The target is an ASCH domain-containing protein from Hyphomicrobiales.

Target sequence: MKALTIYQPWASLVLIGAKPYEFRKWNFIDRPGGRALLNKRIVIHAASRPVHDDEVADLLRKLAVAEQRGASQDLDHGTALKVDLARTLLTRVYAAHSHVPILPLRCGLGTAVLGRPRRPEALFGGSVADSKRFDQHVWAWPLSDVQPFDAPIPARGQQGFWDWELGQQAA

Starting minibinder: SDALGDLAIARSVTKQHLDNGEPVQMAAVERAMNDAGEKSPEAAEFWENHKGKSPEEFLKVLKEFMKERGF

Predicted structure:
């Protein structure tokens, strides 16, 4: 089974169903072996990178703006996040501050089914960003049928898609 | 300085707190208002004057405070 590493809090946002798309500057189908990943279950792995307070605050501000424009319960087209679900998790992270970690790092969180990449413009009708890493918002990778593990599973991650079993052994 | 961003977080989370009443939400509001106050003496004074209000009363005065500033 393949795994994909995502920074927190975005990895946890996937697992709670608040983030139905992962954004990357590359289309995984164009890579060797990438087409075999279409409609396959993958592990969502949280990176070892700590949660950054400024990124959490930035997301909460974007969600507050979306709320003012009437996007309170549905997918916000500016962020591609489900506003109420995302705010609930991010509020907990924000209240805890960065020095009190409440999100698991360097571990598998659960699984999701990887869909065919789409252009964000085709899905959202305009610009979309869920971070200040604007260059990553070129391809939207659908993530569906999210299934959390009973508990986070320690694993060492790699760039791109990597072998889940090997990452667990290296943990 | 983007104290207005912190005020927007406080407004949004206070509204959510009125819907479901979780204590962690008002802890997040306190952090947002403290962060706003570090960036703006006016926001710091506002928080000091109003932090003892109920969430419903606090939301009313926060909306007015922000409206007076173009939000």
């Amino acid at each position: 089974m393949k795994a994909l590493t995502i920074y927190q809090p975005w990895a946890s946002l996937v697992l709670i169903g608040a983030k139905p798309y992962e954004f990357r500057k590359w289309n995984f189908i164009d890579r060797p072996g990438g087409r075999a990943l279409l409609n396959k279950r993958i592990v969502i792995h949280a990176a070892s990178r700590p949660v950054h307070d400024d990124e959490v605050a930035d997301l909460l501000r974007k969600l507050a703006v979306a709320e003012q424009r009437g996007a309170s319960q549905d997918l916000d087209h500016g962020t591609a996040l489900k506003v109420d679900l995302a705010r609930t998790l991010l509020t907990r992270v924000y209240a805890a501050h960065s020095h009190v970690p409440i999100l698991p790092l360097r571990c598998g969180l659960g699984t999701a089914v990887l869909g065919r990449p789409r252009r964000p413009e085709a899905l959202f009708g305009g610009s979309v960003a869920d971070s200040k890493r604007f260059d990553q918002h070129v391809w939207a990778w659908p993530l569906s049928d999210v299934q959390p593990f009973d508990a986070p599973i320690p694993a060492r991650g790699q760039q791109g898609f990597w072998d889940w079993e090997l990452g667990q052994q290296a943990a | 300085s983007d104290a207005l961003g912190d005020l927007a977080i406080a407004r949004s989370v206070t509204k959510q707190h009125l819907d479901n009443g979780e204590p962690v939400q008002m802890a997040a509001v306190e952090r947002a208002m403290n962060d706003a106050g570090e960036k703006s003496p006016e926001a710091a004074e506002f928080w000091e004057n109003h932090k003892g209000k109920s969430p419903e009363e606090f939301l009313k005065v926060l909306k007015e405070f922000m409206k007076e500033r173009g939000f």

Every structure here is a prediction, and every effect on binding comes from a computed score rather than an experiment.

With D6W+R31L, computed binding falls far below the starting design, our baseline. On the binder's first helix, D6 forms a salt bridge with target R61; tryptophan only rests against R61 and A57. On the second helix, R31 pairs with target D53, hydrogen-bonds to the Y94 backbone and lies against Y94 and H97, which leucine merely grazes. Two charge pairs vanish together, so either swap could be responsible.

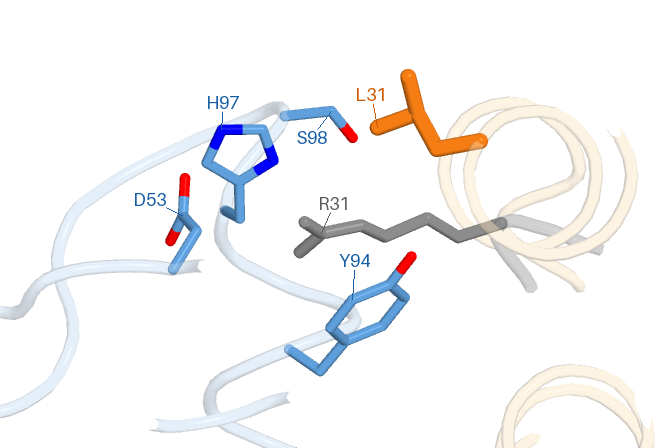
R31L beside target D53, Y94, H97 and S98, with the old side chain gray, the new one orange and target residues blue. Here and below, any dashes link polar atoms that lie close in one sampled model; the text goes by what most predictions agree on, which may be fewer bonds.

Q16R+R31I is far inferior by the score. Q16, on the first helix, leans on target R87 and hydrogen-bonds to T88. Arginine keeps that bond but brings a positive charge close to R87. Isoleucine at 31 fits against target Y94, A95 and H97, yet its side chain can form neither a salt bridge nor a hydrogen bond. New bonds from binder S12 to R87 evidently do not compensate.

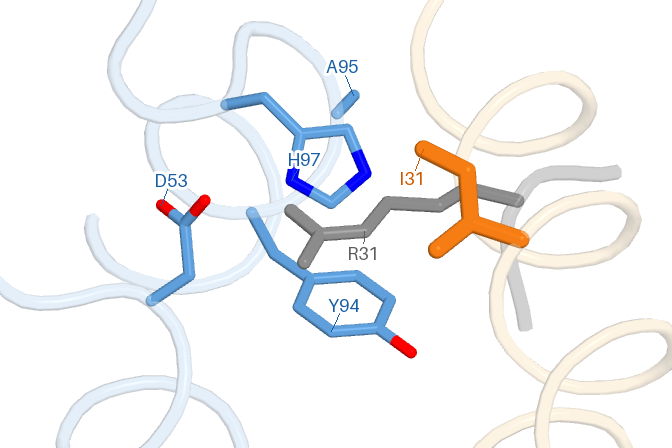
R31I with target D53, Y94, A95 and H97.

For K15R+R31L, predicted affinity decreases. Binder K15 hydrogen-bonds to target Q68, whereas arginine pairs with E67 at the price of sitting near the like-charged R87. Leucine at 31 settles against target Y94 and A95, again without the original arginine's polar links. Nonpolar contact alone seems a poor substitute here.

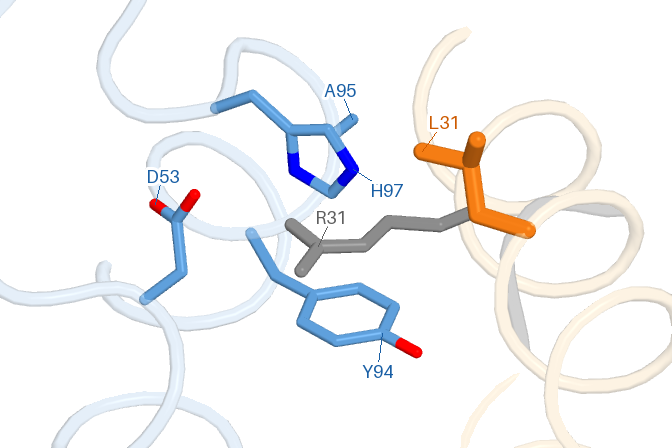
R31L with target D53, Y94, A95 and H97.

The modelled interaction gets much weaker with A32R+D35E. Both positions face target Y94 from the second helix, A32 nestling against it and D35 offering a hydrogen bond. Arginine bonds to Y94 but approaches the target's positive R61, while the longer glutamate finds no lasting partner. The binder shifts, and its S12 loses target A64 and E67, suggesting that this spot has little room for longer side chains.

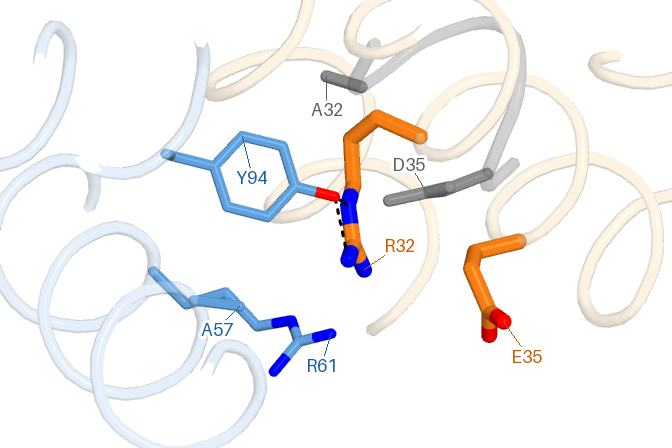
A32R+D35E with target A57, R61 and Y94.

V13Y+R31Y is computed to be highly unfavorable. Binder V13, which only brushes target T91, becomes a bulky aromatic, and R31 loses the charge that suits target D53. The complex can no longer be placed with confidence, so crowding and lost charge pairing remain guesses.

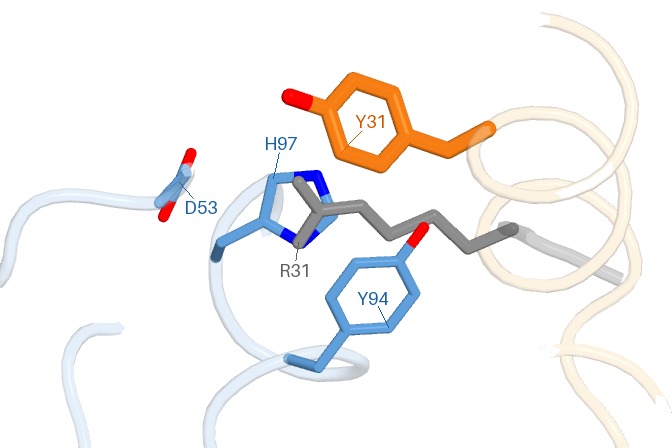
R31Y with target D53, Y94 and H97.

Computed binding goes down with I9T+Q16S. Binder I9 sits among target A57, L60, R61 and Y94, a largely nonpolar patch. The smaller, more polar threonine retains L60 and bonds to the R61 backbone, but loses the other packing. Serine at 16 still touches target R87 without bonding to T88. Both side chains may simply be too short.

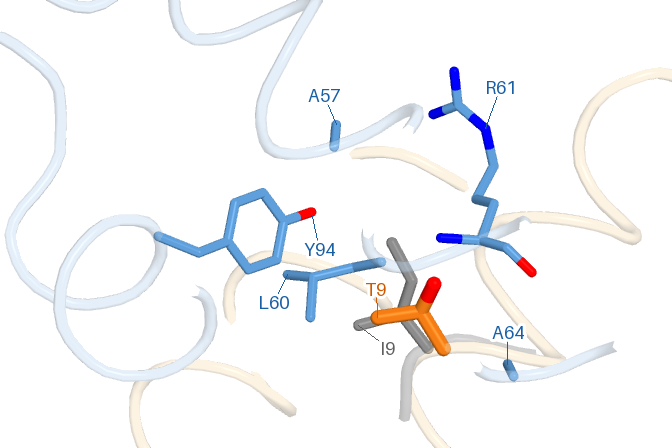
I9T with target A57, L60, R61, A64 and Y94.

Predicted affinity decreases sharply for I9N+D35A. Asparagine puts a polar amide into the same patch and holds on only to target L60. Alanine at 35 cannot hydrogen-bond to target Y94, and binder A32 loses that ring too. Loosening Y94 from several sides is a plausible cause.

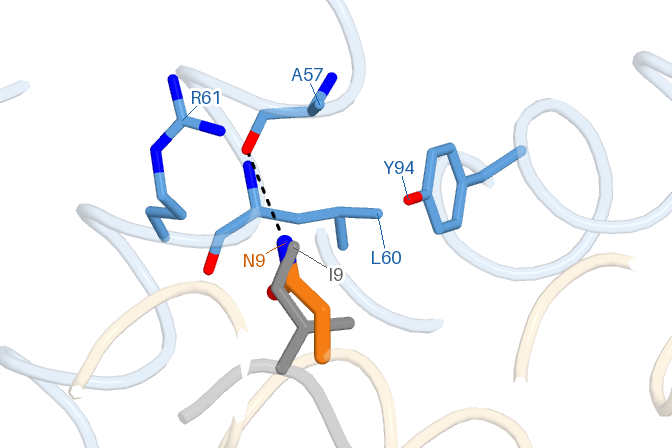
I9N with target A57, L60, R61 and Y94.

A8H+A27G is inferior by the score. These alanines, one on each contacting helix, only skim target A64 and A95, respectively. Histidine reaches target V65, while glycine contacts nothing consistently. Elsewhere, binder R11 gains a salt bridge to target E67, but S12 loses its bond to E67, Q16 leaves target R87 and V24 leaves target R92. The mixed changes give no clear explanation, though glycine tends to destabilize helices.

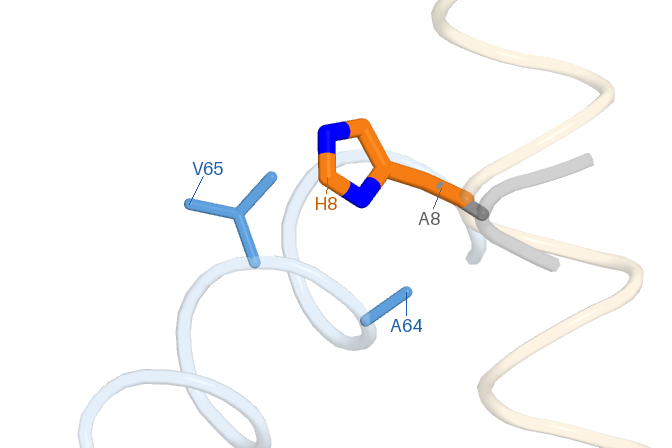
A8H with target A64 and V65.

Under R31N+A32E, the modelled interaction becomes far weaker, and no reliable binding arrangement emerges. Asparagine lacks the reach and charge that link R31 to target D53, and glutamate puts a charge where alanine meets target Y94. Either could disturb the second helix's fit.

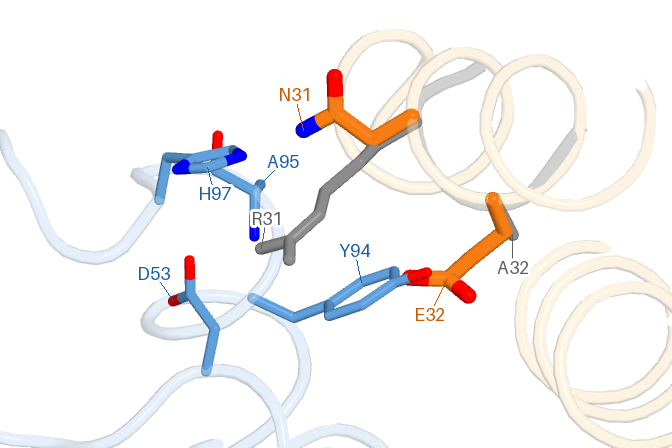
R31N+A32E laid onto the baseline's pose, with target D53, Y94, A95 and H97.

I9L+Q16E is computed to be unfavorable. Leucine keeps target L60 and Y94 but releases A57 and R61, so shape may matter as well as greasiness. Glutamate at 16 might seem a natural partner for target R87, yet it only grazes T91 and drops the bond to T88. A new salt bridge from binder D35 to R61 is apparently not enough.

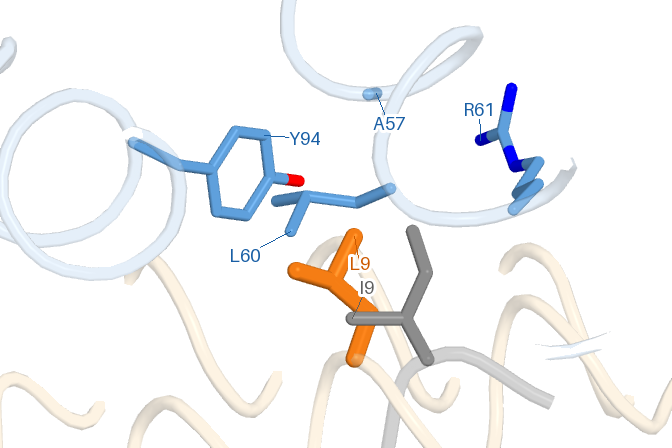
I9L with target A57, L60, R61 and Y94.

With S12D+H50N, predicted affinity increases, and this mutant becomes the baseline. S12, on the first helix, touches target A64 and hydrogen-bonds to E67. Aspartate instead forms a salt bridge with target R87 and rests against T91. The binder repositions: its R11 pairs with target E67, though near R87, and its L4 meets Q68, while I9 gives up A57 and R61. Position 50, on the third helix, has no lasting target contact in either form. The new charge pairs are the likelier explanation, but neither swap is tested alone.

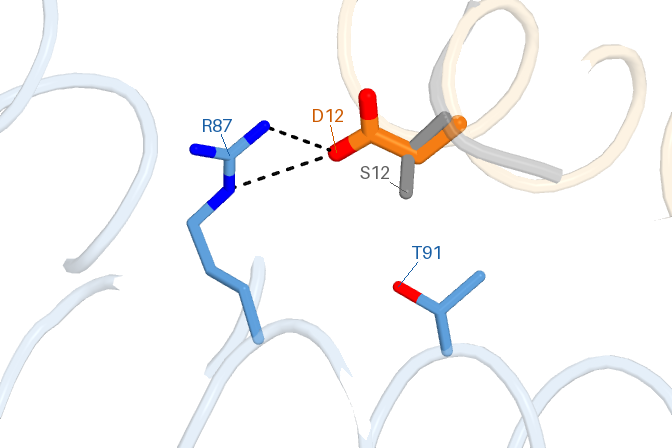
S12D with target R87 and T91, the old binder laid onto the new pose.

Against this baseline, R11A+K39R sends computed binding steeply down. Alanine removes binder R11's salt bridge to target E67, while arginine preserves the positive charge at binder position 39, which lies near target R61. The docking becomes uncertain, so the lost bridge is only a suspect.

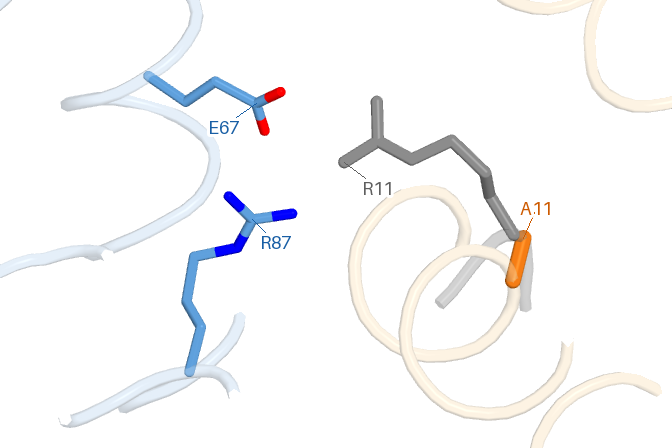
R11A laid onto the baseline's pose, with target E67 and R87.

By the score, G5K+R31S is greatly inferior. Binder G5 barely meets target R61 and A64, and lysine would add bulk and like charge there. In the current baseline, R31 no longer pairs with target D53, but it still bonds to the Y94 backbone and lies against H97, probably beyond serine's reach. The mutant has no dependable placement in which to check either idea.

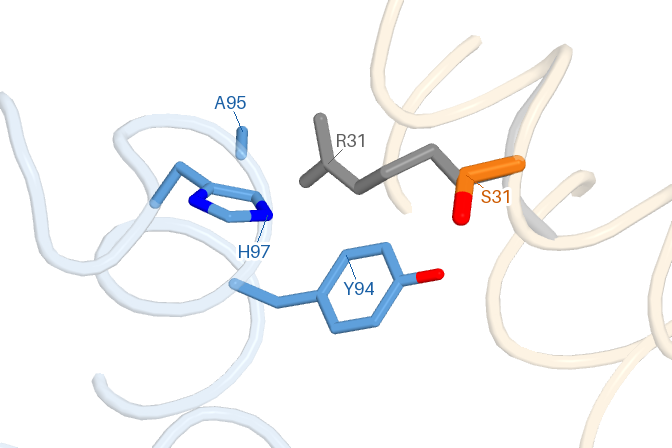
R31S laid onto the baseline's pose, with target Y94, A95 and H97.

D6F+R11Y makes the modelled interaction much weaker. The first helix loses two salt bridges, D6 to target R61 and R11 to target E67. Phenylalanine only skims A57 and R61, and tyrosine finds no stable partner. Binder L4, Q16 and A28 lose contacts as well. Aromatic rings appear ill suited to these charged sites.

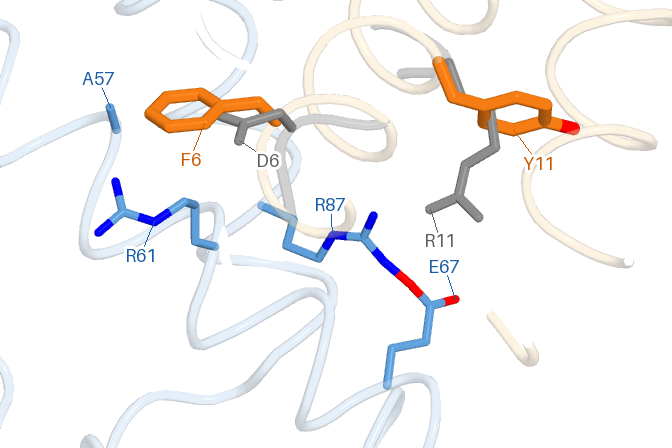
D6F+R11Y with target A57, R61, E67 and R87.

A large decrease in predicted affinity follows I9V+A28F. Valine shortens the side chain touching target L60 and Y94, while phenylalanine greatly enlarges binder A28, which lies against Y94 and A95 from the second helix. A gap on one side of Y94 and crowding on another would make sense, but the predicted arrangement is too uncertain to tell.

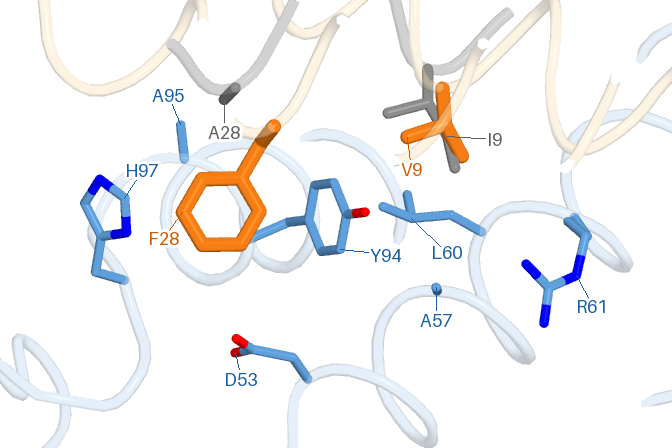
I9V+A28F with target D53, A57, L60, R61, Y94, A95 and H97.

Computed binding goes up with H17A+E45K, and both swaps are kept. Neither position, on the binder's first and third helices respectively, makes lasting target contact before or after. The only gain is that binder R31 now lies against target Y94. Alanine's preference for helices or the shift in overall charge could contribute, but the contacts do not really explain the result.

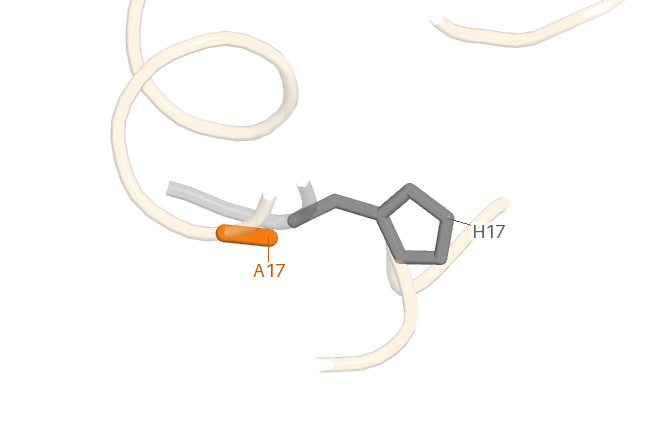
H17A, with no target residue close enough to be drawn.

The best design overall carries S12D+H17A+E45K+H50N. It is far superior to the start by the score, and its interface is predicted with confidence.

Final sequence: SDALGDLAIARDVTKQALDNGEPVQMAAVERAMNDAGEKSPEAAKFWENNKGKSPEEFLKVLKEFMKERGF

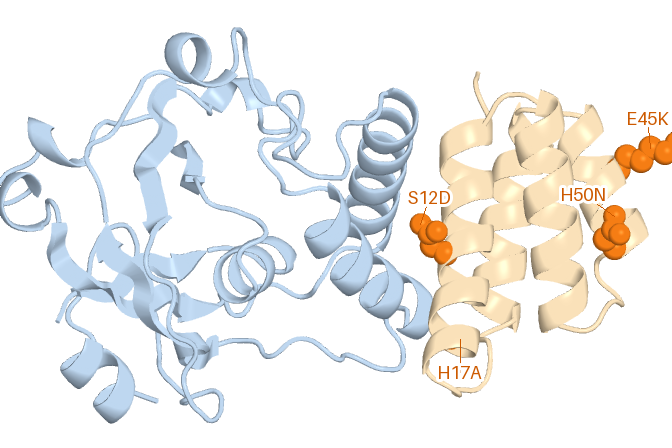
The final complex, with the target pale blue, the binder pale orange and side chains that differ from the start as orange spheres.

The predictions favor a binder that surrounds target Y94 with compact nonpolar side chains: isoleucine at 9, which also meets L60, valine at 13, and alanines at 28 and 32. They favor arginine at 31, long enough to lie against target Y94 and H97 while bonding to the Y94 backbone. Glutamine at 16 supplies hydrogen bonds to the target backbone at T88 and R92.

Around that center, the models prefer matched charges: binder D6 and D35 facing target R61, D12 facing R87, and R11 facing E67. They disfavor trading those pairs for aromatics or alanine, enlarging the small residues beside Y94, and replacing I9 or R31. Extra positive charge near target R61 or R87 also looks unhelpful, although the best design tolerates K39 and R11 there. Because every mutant combines two swaps, these preferences are inferred from patterns rather than established one position at a time.